The binder covered a largely helical surface of a bacterial site-specific DNA-methyltransferase (adenine-specific), where leucines and a tryptophan lay among charged and polar side chains. Structures and effects on binding were all computed, and none of these binders was made or assayed.

Target sequence: MKQQELTAKNLKSALWETLNEVRSGKMEPGQADSVASQAREILRTTNTQLRVAQQSKRPVAVDVINFAEK

Starting minibinder, 92 residues: DDFEKELRKLVKEILEDNDDDEETEEFQEIVTDIIVDIIEKLISKSKSKSKKKKKKIIEDVKIAFSIFGKLLGVKKSPKFLKLLKKVIKRVQ

Backbone model:
């Protein structure tokens, strides 16, 4: 899905699927670590955008709001 | 319900212990929701299951906590281990 937004809901689903794939033997633990690292980087980016918005007294960016609410 | 509140409290404590000065409250809520929701799904799968199936779900919990450790960047945390033990006990 080329235009699917990265959201907290989609991130939860990806982590859940990763768990199931590791347990079933379809995914190596090293691949699961890579998915978790990507998720961590997404979450760190979101936090940075929130912090910058708070420091600048600007509204939170729409894509950050969509990430948190979806 | 009381168990979910305990989970949320402990996850937030883990985040605060692993905190640098840059984490926002909204960030902590997002991360807490992700982790607690996955834990609740695992516990829900264990309801009314045989002892053998519960052991398989405990293995799922261990895998999930490896993922959570990577997600949070937590390597050595007594509170993280405490959280794992609480979830395993709830499944049993």
């Amino acid at each position: 899905m080329k235009q699917q937004e990265l959201t907290a809901k989609n991130l939860k689903s990806a982590l859940w699927e990763t768990l199931n794939e590791v347990r079933s033997g379809k995914m190596e633990p090293g691949q699961a670590d890579s998915v978790a690292s990507q998720a961590r980087e997404i979450l760190r980016t979101t936090n940075t955008q929130l912090r910058v918005a708070q420091q600048s007294k600007r509204p939170v960016a729409v894509d950050v709001i969509n990430f948190a609410e979806k | 319900d009381d168990f979910e509140k305990e989970l949320r409290k402990l996850v937030k404590e883990i985040l605060e212990d692993n905190d640098d000065d840059e984490e926002t409250e909204e960030f902590q809520e997002i991360v807490t929701d992700i982790i607690v929701d996955i834990i609740e799904k695992l516990i829900s799968k264990s309801k009314s299951k045989s002892k053998k199936k519960k052991k398989k779900i405990i293995e799922d919990v261990k895998i999930a906590f490896s993922i959570f450790g990577k997600l949070l960047g937590v390597k050595k945390s007594p509170k993280f281990l405490k959280l794992l033990k609480k979830v395993i006990k709830r499944v049993q």

The binder's second and third helices lay across target Trp16, Leu19 and Leu43, while the loop before its second helix met target Asn47 and Arg51. Each mutant carried substitutions in the binder and was compared with the parent sequence, meaning the best design up to that point.

## Mutant 1

Changing isoleucine 34 to tryptophan together with lysine 70 to leucine was expected to hurt greatly. Binder Ile34 had rested against target Lys12, and binder Lys70 against target Asp33 and Ala36. The mutant could not be placed reliably on the target. Crowding by the indole or loss of a charge near the aspartate might have been responsible, but the two were not separated.

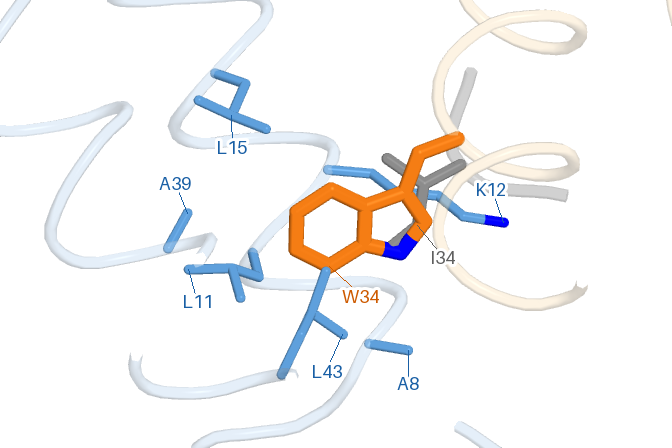
Isoleucine 34 to tryptophan near target Lys12, Leu15 and Leu43, with the old side chain gray, the new one orange and target residues blue. Here and below, any dashes link polar atoms that lie close in one sampled model; some don't hold up in repeat predictions, and the text doesn't count them.

## Mutant 2

Isoleucine 63 to tryptophan, paired with alanine 64 to leucine, was expected to hurt. Both original residues, in the third helix, had touched target Leu19, and the isoleucine also reached target Val22 and Arg23. No dependable binding arrangement emerged, suggesting that this patch could not accommodate both enlargements.

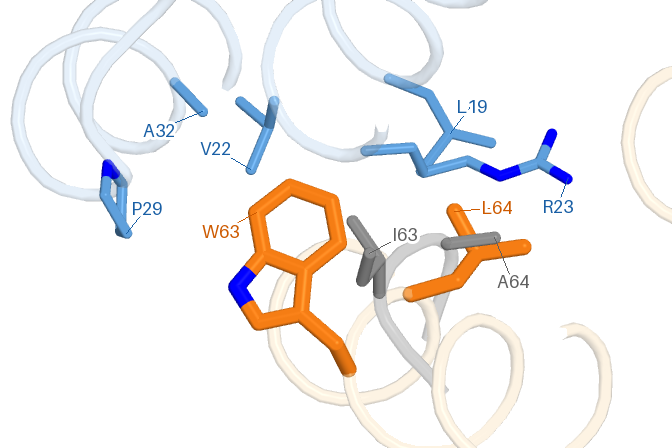
Isoleucine 63 to tryptophan and alanine 64 to leucine beside target Leu19, Val22 and Arg23.

## Mutant 3

Serine 66 to arginine was expected to help and entered the parent sequence. The serine, in the third helix, had made no lasting contact. Arginine reached target Pro29 and formed a salt bridge with target Asp33, so its length and positive charge probably both contributed. Backbone hydrogen bonds also appeared from binder Leu71 and Leu72 to target Arg40.

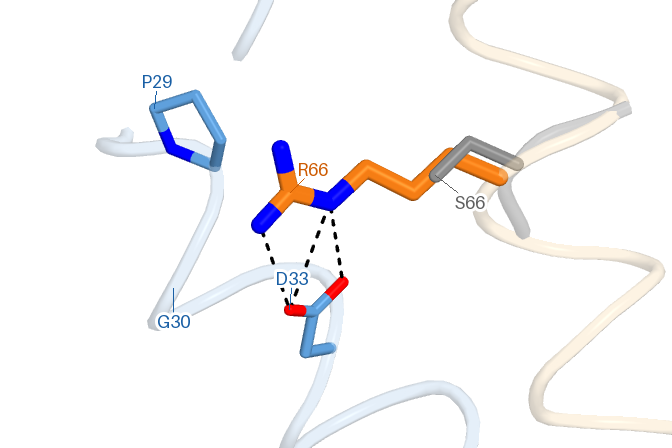
Serine 66 to arginine with target Pro29, Gly30 and Asp33.

## Mutant 4

The combination of glutamate 23 to tyrosine and phenylalanine 27 to alanine was expected to help, and both were carried forward. In the loop, the glutamate had only grazed target Asn47, whereas tyrosine lay against both it and target Leu43. At the start of the second helix, alanine kept the phenylalanine's contact with Asn47 but not with Leu43. The backbone bonds to target Arg40 disappeared. The new ring may have compensated for the old one, although neither substitution was examined alone.

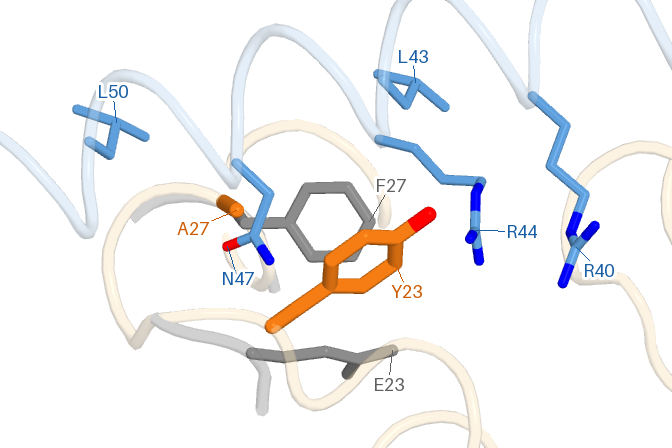
Glutamate 23 to tyrosine and phenylalanine 27 to alanine near target Leu43, Arg44 and Asn47.

## Mutant 5

Alanine 27 to methionine was expected to help, giving a new parent sequence. Where alanine had touched only target Asn47, the longer, flexible side chain also reached target Leu43 and Thr46, plausibly filling vacant space. Binder Tyr23 gained contact with target Arg44, and binder Ile67 with target Thr18, while binder Thr24 lost a hydrogen bond to target Asn47.

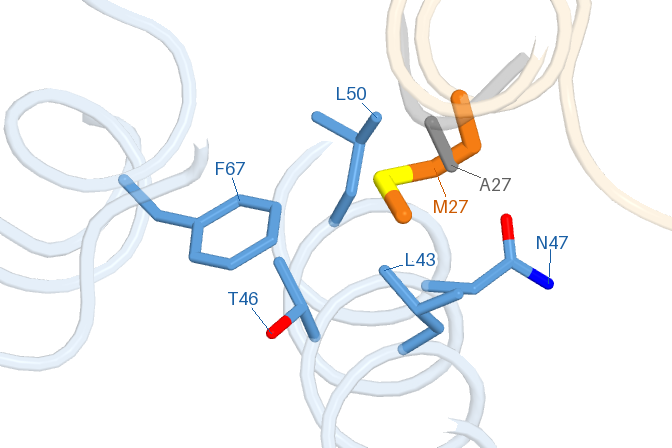
Alanine 27 to methionine among target Leu43, Thr46 and Asn47.

## Mutant 6

Lysine 70 to histidine was expected to make little difference and was not kept. The lysine lay against target Asp33; histidine hydrogen-bonded to that residue and also touched target Ala36. These gains may merely have offset the loss of a full positive charge near the aspartate.

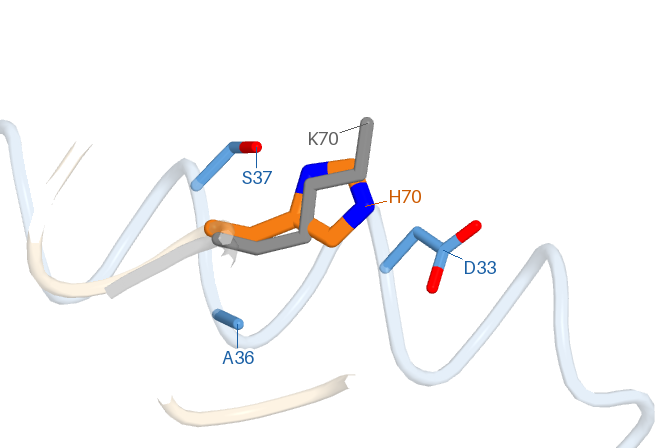
Lysine 70 to histidine beside target Asp33, Ala36 and Ser37.

## Mutant 7

With valine 31 changed to threonine, predicted binding stayed about level, and the parent sequence was retained. Valine had packed against target Leu43, which the similarly sized but more polar threonine only brushed. Binder Tyr23 also lost its contact with that leucine. The valine's packing therefore seemed to contribute little.

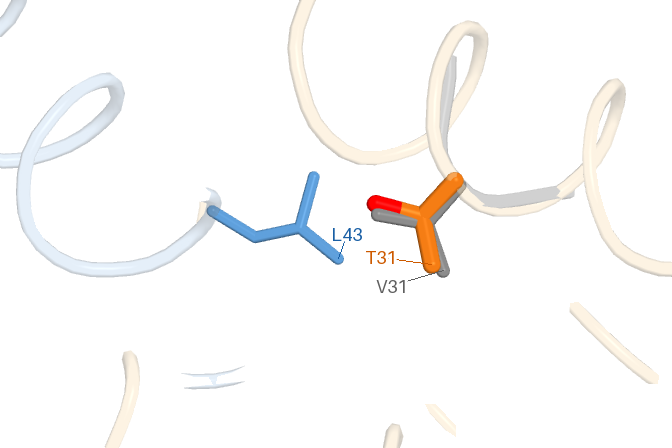
Valine 31 to threonine next to target Leu43.

## Mutant 8

Valine 31 to threonine, now with serine 44 to lysine, was expected neither to help nor to hurt, and neither was adopted. Threonine again made only glancing contact with target Leu43. Binder position 44 did not engage the target steadily as serine or lysine, consistent with the added charge having no partner there.

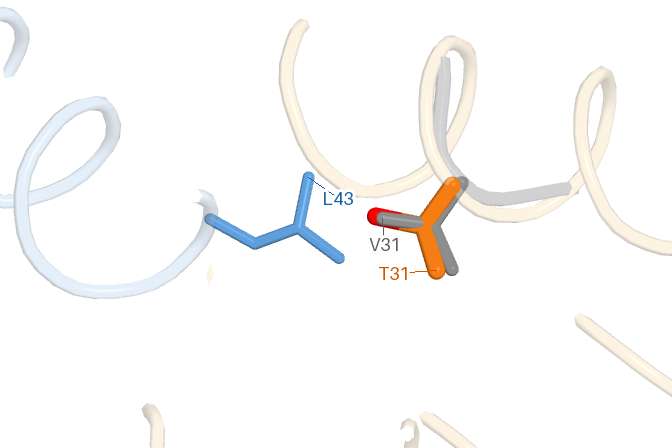
Valine 31 to threonine in the double mutant, with target Leu43.

## Mutant 9

Changing methionine 27 to valine was expected to hurt. Like alanine before it, valine touched target Asn47 but missed target Leu43 and Thr46. Binder Thr24 regained its hydrogen bond to target Asn47 without making up the difference. The position apparently needed reach as well as a nonpolar side chain.

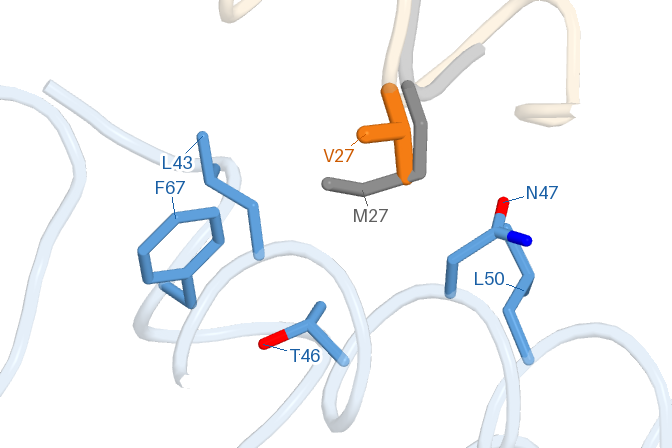
Methionine 27 to valine among target Leu43, Thr46 and Asn47.

## Mutant 10

Isoleucine 38 to tyrosine was expected to hurt. From the second helix, isoleucine had contacted target Lys12 and Trp16. Tyrosine lay against target Trp16 and Leu19 and hydrogen-bonded to target Asn20 and Arg23. However, binder Lys41 and Leu42 both came away from target Trp16, and Leu42 also from target Leu19. Disrupting its neighbours' packing probably cost more than the new bonds returned.

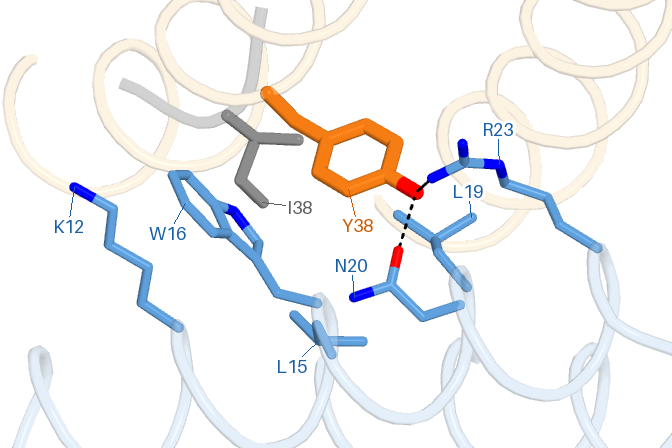
Isoleucine 38 to tyrosine with target Trp16, Leu19, Asn20 and Arg23.

## Mutant 11

A substitution one turn further along, leucine 42 to phenylalanine, was expected to hurt. Either side chain touched target Trp16 and Leu19, so the ring found no new partner. Meanwhile, binder Lys45 lost contact with target Trp16, and binder Ile63 with target Arg23, suggesting that the extra bulk displaced nearby residues.

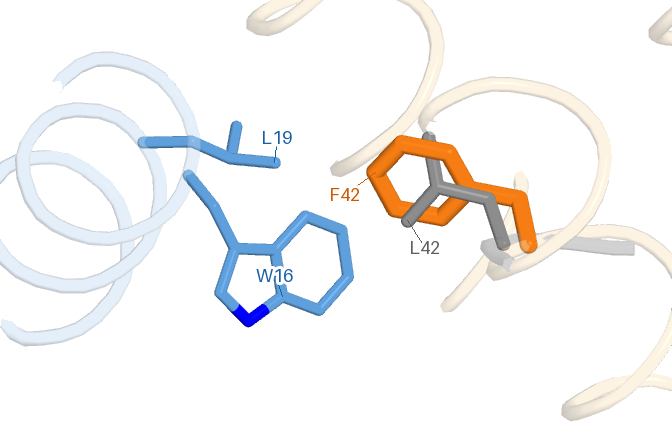
Leucine 42 to phenylalanine beside target Trp16 and Leu19.

## Mutant 12

Leucine 71 to tyrosine was expected to hurt severely. The leucine had sat against a nonpolar patch of target Leu15, Ala39 and Leu43. Tyrosine kept those contacts and added target Leu11, while binder Tyr23 lost contact with target Arg44. These changes did not explain so large a penalty; forcing a bulky ring and polar hydroxyl into the patch was one possible cause.

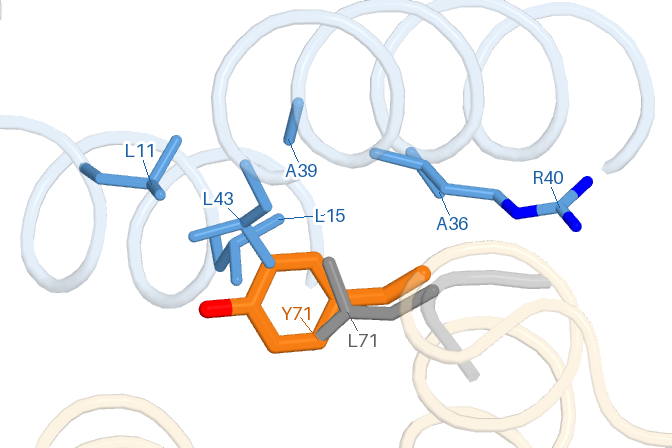
Leucine 71 to tyrosine among target Leu11, Leu15, Ala39 and Leu43.

## Mutant 13

For threonine 24 to glutamate, no appreciable change was expected, and threonine stayed. Both loop residues made a backbone hydrogen bond to target Asn47 and lay against target Leu50 and Arg51. Glutamate added a salt bridge to that arginine, but competition from water may have limited its value.

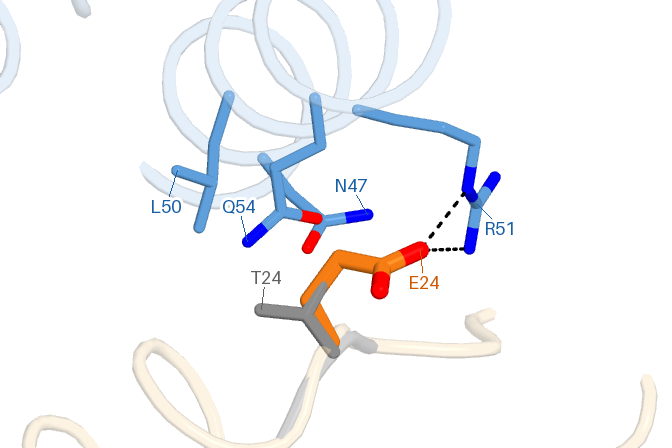
Threonine 24 to glutamate near target Asn47, Leu50 and Arg51.

## Mutant 14

Together, aspartate 20 to glycine and leucine 42 to phenylalanine were expected to hurt. The aspartate's backbone hydrogen bond to target Arg44 gave way to a faint contact. Phenylalanine again met target Trp16 and Leu19, while binder Ile63 separated from target Leu19 and Arg23. Because phenylalanine alone had been unfavorable, the glycine's effect remained uncertain.

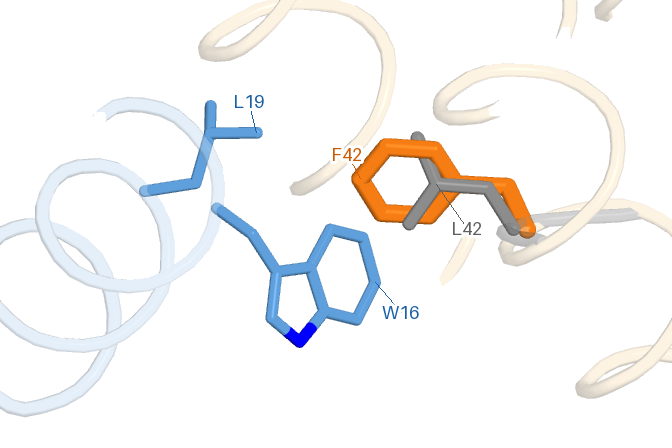
Leucine 42 to phenylalanine in the double mutant, with target Trp16 and Leu19.

## Mutant 15

Lysine 70 to tryptophan was expected to be roughly neutral and was set aside. Like histidine, tryptophan kept the contact with target Asp33, added a hydrogen bond to it and reached target Ala36. The position appeared to have room for a large ring without benefiting from one.

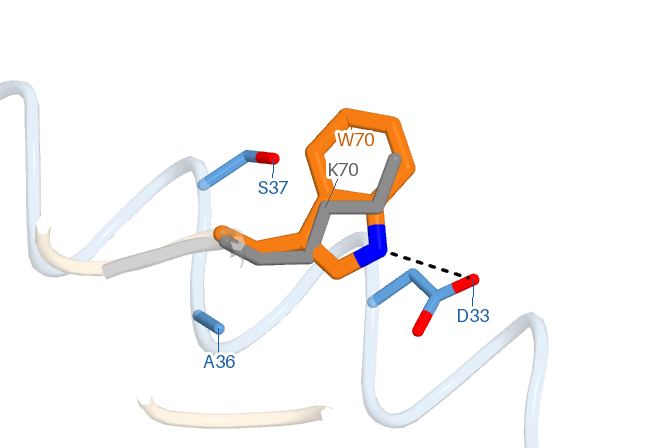
Lysine 70 to tryptophan beside target Asp33, Ala36 and Ser37.

## Mutant 16

Changing glutamate 22 to aspartate left predicted binding much the same, so the parent sequence stood. The shorter acid preserved the backbone hydrogen bonds to target Asn47 and Arg51 and added a salt bridge to the latter. As at binder position 24, pairing with this arginine brought no evident advantage.

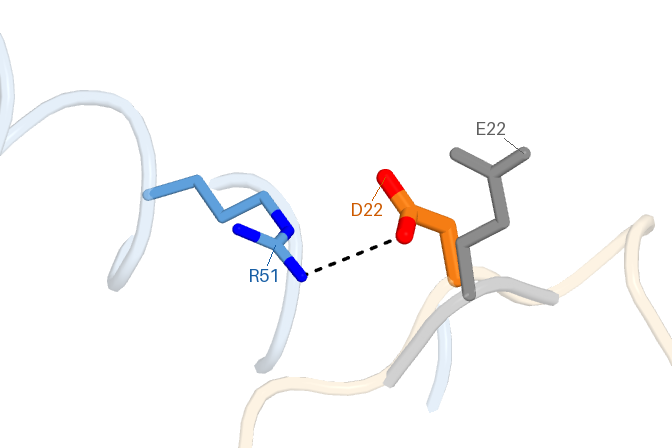
Glutamate 22 to aspartate next to target Arg51.

## The resulting design and the target's preferences

The best design was mutant 5, predicted to bind far better than the starting sequence. It carried glutamate 23 to tyrosine, phenylalanine 27 to methionine (by way of alanine) and serine 66 to arginine.

Final sequence: DDFEKELRKLVKEILEDNDDDEYTEEMQEIVTDIIVDIIEKLISKSKSKSKKKKKKIIEDVKIAFRIFGKLLGVKKSPKFLKLLKKVIKRVQ

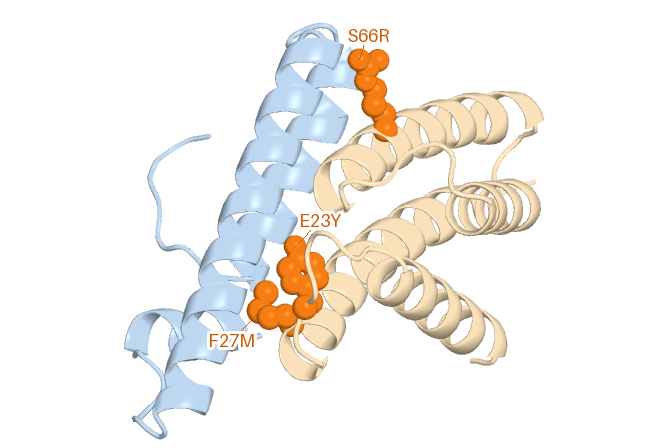
The final complex, with the target pale blue, the binder pale orange and side chains that differ from the start as orange spheres.

The predictions favored aliphatic side chains of moderate size at the heart of the interface: binder Ile38 and Leu42 on target Trp16, binder Ile63 and the small Ala64 on target Leu19, and binder Leu71 on target Leu15, Ala39 and Leu43. They also favored a long, flexible nonpolar residue at binder position 27 and a long cation at 66, within reach of target Asp33. Binder Tyr23 supplied aromatic packing in a loop that made backbone hydrogen bonds to target Arg44, Asn47 and Arg51, although its separate contribution was unknown.

Binder positions 31 and 70 tolerated the single substitutions tried, and extra salt bridges to target Arg51 offered no predicted gain. The predictions argued against aromatic replacements at binder positions 38, 42 and especially 71, against enlarging 63 and 64 together, and against combining tryptophan at 34 with leucine at 70.